The target was a DUF3718 domain-containing protein from Pseudidiomarina, possibly a single domain of it: MIGLGTAKKSLLTVMSTALLLTSGAVGAQPALATFGDDVALLFCSQVRHNNSQDFRNKLREYRLRIRDIYPRIRCNGESMIQFAHHSGSAEIGRFIANSVLIRDLYDVGDVSWARQLPQQNSIRQVIEERLQQVSQ

The starting design was a 70-residue minibinder: DEHEEFIRRLAEEYGLSDSSRRFYRRFIRILPDKFREAVRLAKEMGITDSQELFNFLLKARILAREAERQ

Predicted complex (target, then binder):
């Protein structure tokens, strides 16, 4: 509504535009949205599509590294790796599991979660292989 | 260095975890003026929660990149 007195080089104008752009995209979770929740939904949608090249291209476009944002992005209350598994997105799940820090895999609960999966599960195997490399 | 001191003070103010600091460190090194402006705006808007700060700055980073491609 009010833009008076805003800084001329301010990101505030950009943020206001982004709020307007996201108002029509959310179908099921309108009441819980806070500033920037639509960005999390963007990444969660990318994970559901299970196209790791498109996902990597999006990160590159924004000059983002998945390891820098991973611990703060939740998809339906899950980590992106867990969400990838439940969405059938094994390719992206493996990519993320190979790309993030081991400490973050512990912190978001991915290690204990993965150990509940079948031993042949490819996301579990990636996580366990990375844990073995740290133990050296 | 000046960027690390800014991030350290921000982390103390908002209670930022080590994992969150990686995003902020990269943002300030790539787009220092936009990062500092985004933090100032977040404070002006009354954002006090660390997750809300992250969401705000991530969105600001994405929009700044999209604007550069115009």
């Amino acid at each position: 509504m009010i833009g008076l007195g805003t800084a001329k080089k301010s990101l505030l104008t950009v943020m206001s535009t982004a709020l307007l752009l996201t108002s029509g995209a959310v179908g099921a979770q309108p009441a819980l949205a806070t500033f920037g929740d639509d960005v999390a939904l963007l990444f969660c949608s990318q994970v559901r599509h299970n196209n790791s090249q498109d996902f990597r291209n999006k990160l590159r476009e924004y000059r983002l590294r998945i390891r820098d944002i991973y611990p703060r992005i939740r998809c339906n209350g899950e980590s992106m790796i867990q969400f990838a598994h439940h969405s059938g997105s094994a390719e992206i799940g493996r990519f993320i599991a190979n790309s993030v820090l081991i400490r973050d895999l512990y912190d978001v609960g991915d290690v204990s979660w993965a150990r509940q999966l079948p031993q042949q599960n490819s996301i579990r195997q990636v996580i366990e292989e990375r844990l073995q490399q740290v133990s050296q | 260095d000046e960027h690390e001191e800014f991030i350290r003070r921000l982390a103390e103010e908002y209670g930022l975890s080590d994992s969150s600091r990686r995003f902020y460190r990269r943002f300030i090194r790539i787009l220092p003026d936009k990062f500092r402006e985004a933090v100032r705006l977040a404070k002006e808007m009354g954002i006090t929660d660390s997750q809300e700060l992250f969401n705000f700055l991530l969105k600001a980073r994405i929009l700044a990149r999209e604007a550069e491609r115009q």

The site combined a hydrophobic patch on the target (Val39, Phe43, Leu64, Ile69, Ile73) with polar and charged residues, including Tyr62, Arg63, Asp68 and Arg72. The binder met it mainly through helices 2 and 4. Nothing was measured in the laboratory; structures and outcomes alike were computed. Each trial was compared with the baseline, the best design up to that point.

## Trial 1: L41E and F56M

The binder's Leu41, in helix 3, had no steady target contact, while Phe56, in helix 4, rested on the target's Met15 and Phe35. Together, L41E and F56M seemed to leave predicted affinity about where it was. The pose shifted and neither new residue made steady contact, suggesting that Phe56's packing was dispensable.

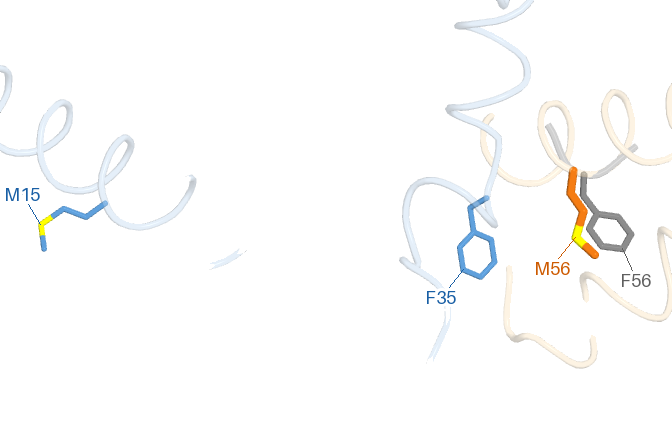
F56M beside the target's Met15 and Phe35, with the old side chain gray, the new one orange and target residues blue. Each close-up shows one of several predicted models, with close polar atoms joined by dashes; the text follows the consensus of the predictions, so the two can differ.

## Trial 2: L41W and F56V

The same two positions received tryptophan and valine. Predicted binding stayed roughly put. Trp41 reached the target's Leu32, while Val56 lost the contacts with Met15 and Phe35, so a gain and a loss may have cancelled, or neither mattered much.

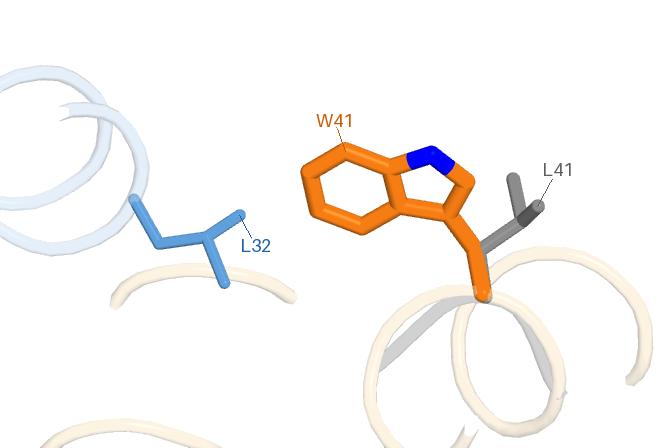
L41W near the target's Leu32, with the old binder laid onto the new pose.

## Trial 3: L41V

The non-contacting Leu41 alone was shortened to valine. The modelled result was essentially no change from the baseline. Val41 made no steady contact either, as befits a peripheral position.

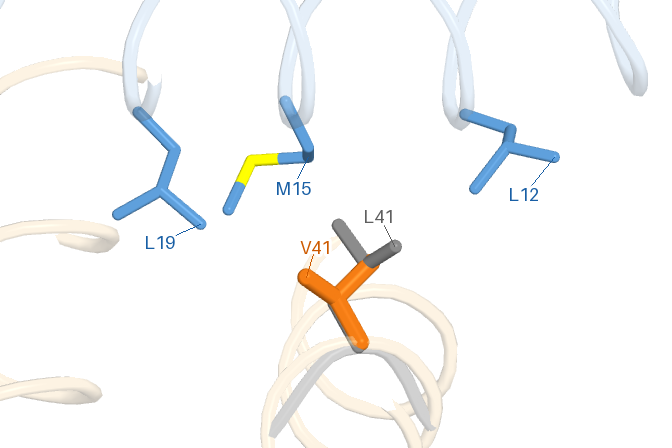
L41V and the target's Leu12, Met15 and Leu19, with the old binder laid onto the new pose.

## Trial 4: F54L

Phe54, in helix 4, lay against the target's Ile69, Arg72 and Ile73. Relative to the baseline, F54L was predicted to disfavor complex formation strongly. The binder could no longer be placed with confidence. Leucine is hydrophobic too, so the ring's size and flat shape probably mattered.

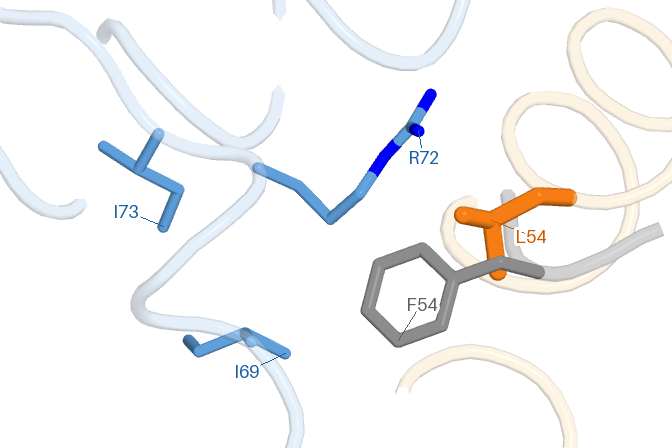
F54L with the target's Ile69, Arg72 and Ile73.

## Trial 5: F23N and A60T

Phe23, in helix 2, contacted the target's Leu64, Asp68 and Ile69; the binder's Ala60 only grazed Met15. In predicted binding, F23N with A60T made the binder far inferior to the baseline. No reliable pose emerged. Replacing a well-packed ring with a small amide was the likelier cause, though neither swap was tested alone.

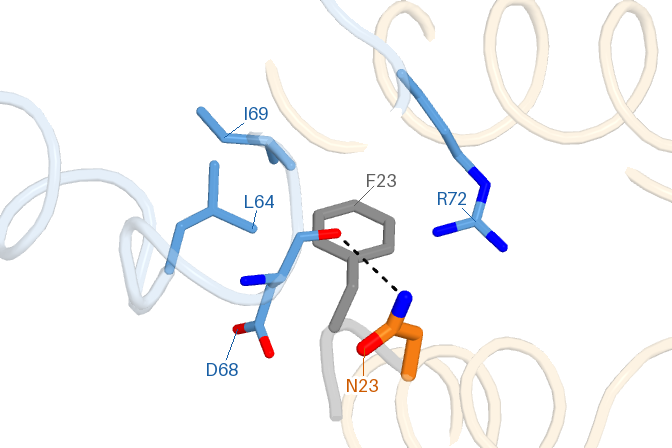
F23N with the target's Leu64, Asp68, Ile69 and Arg72.

## Trial 6: Q51N

Gln51, in helix 4, hydrogen-bonded to both the backbone and side chain of the target's Arg72. Q51N appeared to leave predicted affinity lower. The pose shifted, and Asn51 kept only the side-chain bond. One methylene shorter, it presumably could not reach both partners.

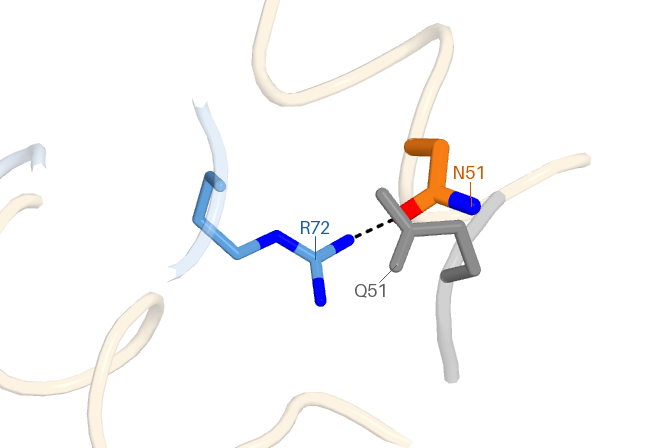
Q51N beside the target's Arg72.

## Trial 7: F54A and R65M

F54A removed the ring lying on the target's Ile69, Arg72 and Ile73. R65M replaced a helix 4 arginine that bonded to the target's Glu61 backbone and leaned on Tyr62 and Arg63. Predicted binding went down sharply, and the binder's placement became uncertain. Given trial 4, losing Phe54 could have been enough.

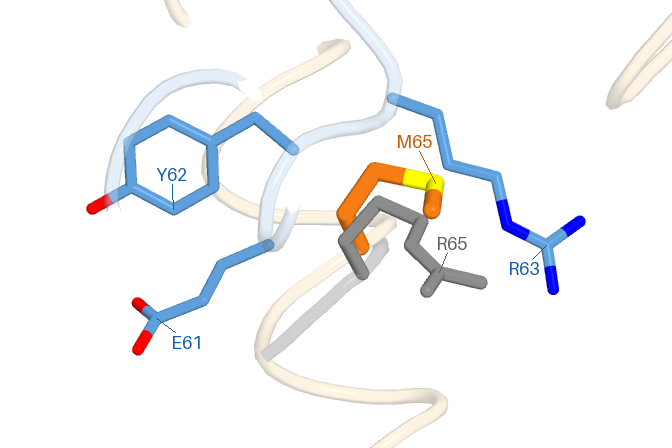
R65M with the target's Glu61, Tyr62 and Arg63.

## Trial 8: L58I

Leu58, in helix 4, sat on the target's Val39 and Leu64. Its isomer isoleucine brought a predicted regression from the baseline. Ile58 kept both contacts and added Ile69, but the pose shifted and the binder's Phe23 lost Ile69. Branching nearer the backbone may have disturbed the neighboring packing.

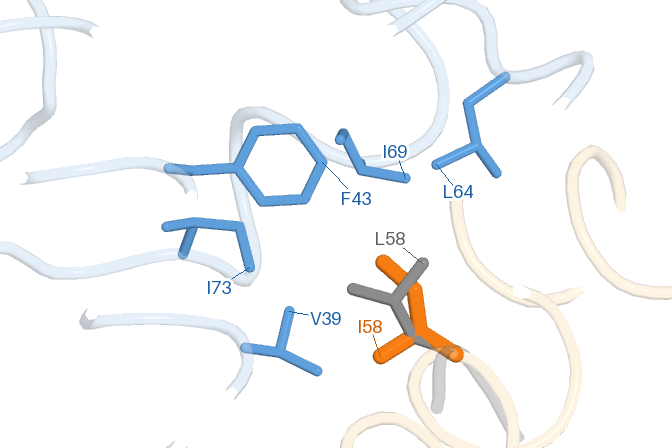
L58I among the target's Val39, Phe43, Leu64, Ile69 and Ile73.

## Trial 9: R65M

Here R65M came alone. Besides its packing and its bond to the Glu61 backbone, the binder's Arg65 had held a positive charge close to the target's Arg63. The swap was predicted to favor complex formation, and it entered the baseline. Met65 gave up the hydrogen bond but still lay against Tyr62 and Arg63, and in the shifted pose the binder's Ser50 bonded to Arg72. Methionine probably preserved the packing while relieving repulsion, which also pointed to F54A as the cause in trial 7.

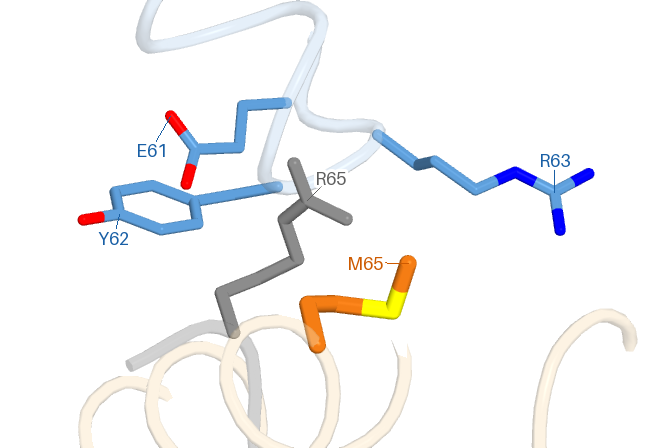
R65M beside the target's Glu61, Tyr62 and Arg63.

## Trial 10: L58K

Leu58, now touching the target's Val39, Phe43 and Leu64, became lysine. For binding, this was predicted to make the design far inferior to the baseline. No trustworthy pose remained, plausibly because burying a charge among hydrophobic side chains is costly.

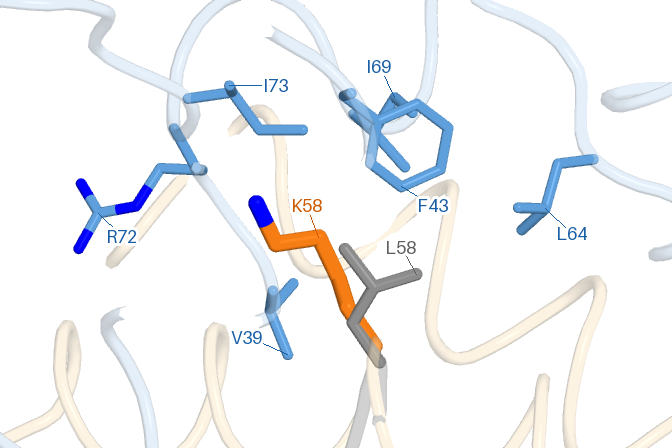
L58K among the target's Val39, Phe43, Leu64 and Ile69, with the variant laid onto the earlier pose.

## Trial 11: R26Q and Q51E

Arg26, in helix 2, formed a salt bridge with the target's Asp68 and lay against the like-charged target Arg65; Gln51 held Arg72 through two bonds. R26Q with Q51E left predicted affinity much lower. Gln26 bonded to the target's Arg63 backbone, but both Arg26 and the binder's Arg22 lost their bridges to Asp68. Glu51 paired with Arg72 by charge but lacked the backbone bond. Either swap could have been responsible.

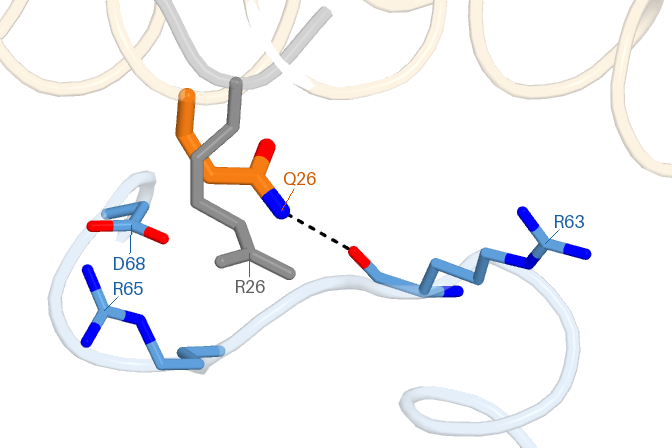
R26Q with the target's Arg63, Arg65 and Asp68.

## Trial 12: I47L and L63E

The binder's Ile47, in a loop, and Leu63, in helix 4, had no steady target contact in this baseline. With I47L and L63E, predicted binding held about level. Leu47 reached the target's Phe35 and Glu63 made no lasting contact, again suggesting that packing near Phe35 counted for little.

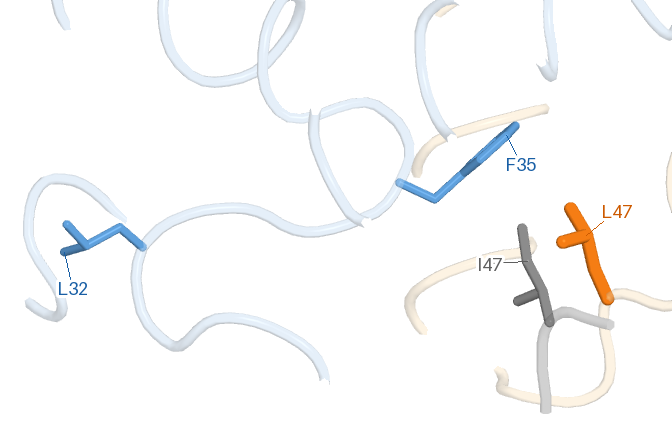
I47L near the target's Leu32 and Phe35.

## Trial 13: I47L

The loop swap I47L was then made alone. The computed outcome was no appreciable change from the baseline. This time Leu47 did not settle on the target's Phe35, so that contact was probably marginal.

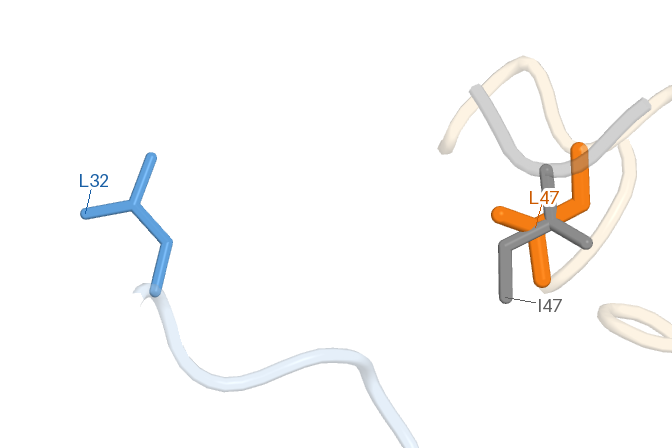
I47L near the target's Leu32.

## Trial 14: Q51L

Leucine replaced Gln51, the amide bonded twice to the target's Arg72. The swap was predicted to disfavor the complex strongly. Leu51 touched Arg72 without hydrogen bonding, while the binder's Phe23 lost Ile69 and Phe54 lost Ile73. Glutamine's bonds may therefore have helped seat both rings.

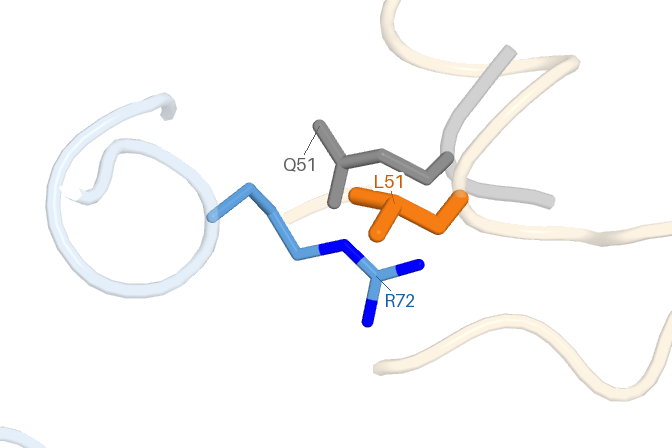
Q51L beside the target's Arg72.

## Trial 15: N55K and E66L

In helix 4, Asn55 rested on the target's Gly36, and Glu66 both touched and hydrogen-bonded to Tyr62. N55K with E66L made the binder inferior to the baseline in modelled binding. Lys55 added a salt bridge to the target's Asp37, and Leu66 lay against Glu61 and Tyr62. However, the Tyr62 hydrogen bond vanished, as did links from the binder's Arg22, Ser50 and Arg61. These losses perhaps outweighed the gains, though the swaps were not separated.

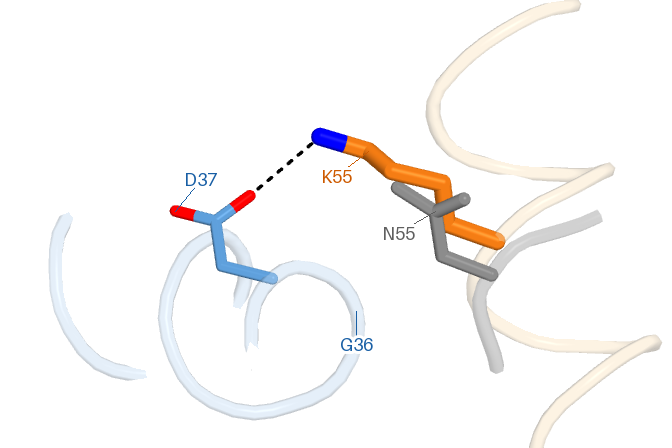
N55K with the target's Gly36 and Asp37.

## Trial 16: Q70M

Gln70, the binder's last residue, had no steady target contact. Q70M seemed to leave predicted affinity much as it was. Met70 found no partner either, and a new contact between the binder's Leu63 and the target's Phe35 brought no evident benefit.

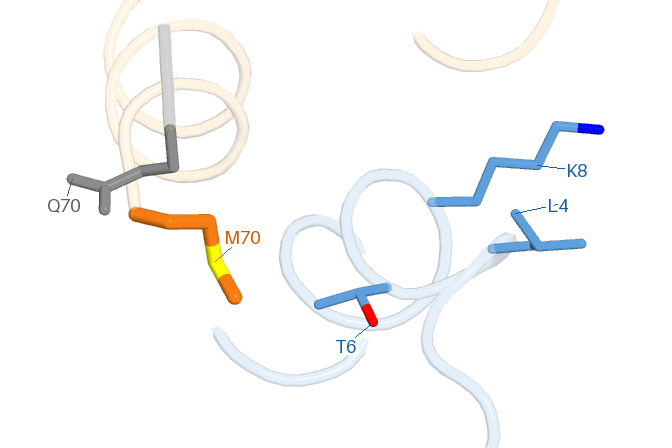
Q70M with the target's Leu4, Thr6 and Lys8.

## Trial 17: R8Q and R61Q

Arg8, in helix 1, lacked steady target contact. Arg61, in helix 4, bonded to the backbone of the target's Tyr62 and Arg63 and touched Leu64. With both changed to glutamine, predicted binding went up, and the pair joined the baseline. Gln61 lost Leu64 but kept both bonds, and the binder's Arg26 gained one to the Arg63 backbone. Less positive charge near the target's arginines may have helped, but Gln8, although still out of contact, could have contributed.

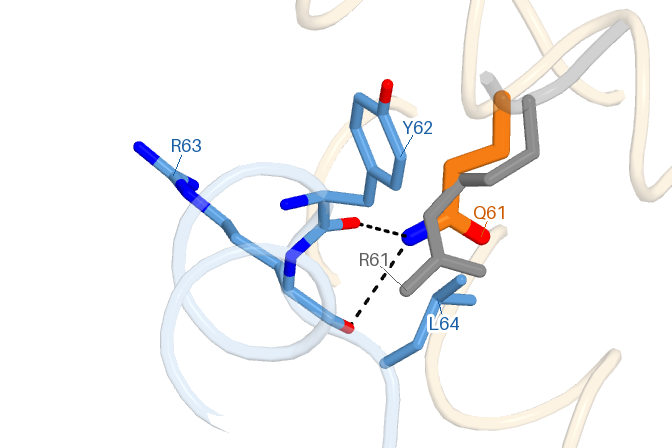
R61Q with the target's Tyr62, Arg63 and Leu64.

## Trial 18: S50T and F56Y

The binder's Ser50 hydrogen-bonded to the target's Arg72, and Phe56 by now had no steady contact. S50T with F56Y gave no real predicted change from the baseline. Thr50 kept the bond, presumably through its own hydroxyl, and Tyr56 remained unengaged.

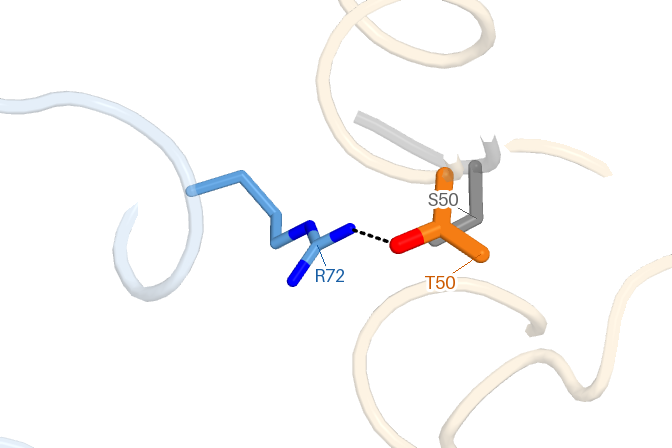
S50T beside the target's Arg72.

## What the predictions favored

The best design carried R65M, R8Q and R61Q. It had a confidently modelled interface and was predicted to bind far better than the start.

Its sequence was: DEHEEFIQRLAEEYGLSDSSRRFYRRFIRILPDKFREAVRLAKEMGITDSQELFNFLLKAQILAMEAERQ

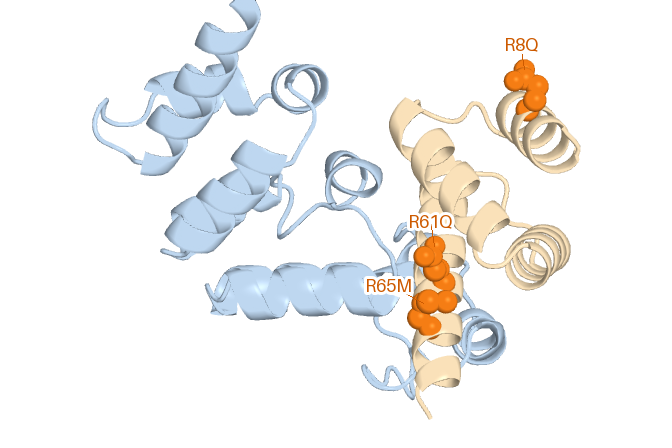
The whole final complex, with the target pale blue, the binder pale orange and side chains that differ from the start as orange spheres.

The predictions favored a closely fitted hydrophobic center: the binder's Phe54 on the target's Ile69 and Arg72, Leu58 on Val39 and Leu64, and probably Phe23 on Leu64 and Ile69. They also favored glutamine at binder position 51, able to bond to both parts of the target's Arg72. Near the target's Arg63, neutral side chains were preferred: methionine for packing at binder position 65 and, less certainly, glutamine for backbone bonds at 61. The binder's Arg26 and Glu66 seemed worth keeping, though each was changed only in a pair, while positions 41, 47, 56, 63 and 70 tolerated the swaps tried.

The changes to avoid, on these predictions, were shrinking the central rings, putting a beta branch or charge at position 58, and shortening or removing the amide at 51. Extra contacts at the edge of the site, around the target's Leu32 and Phe35, brought no predicted gain.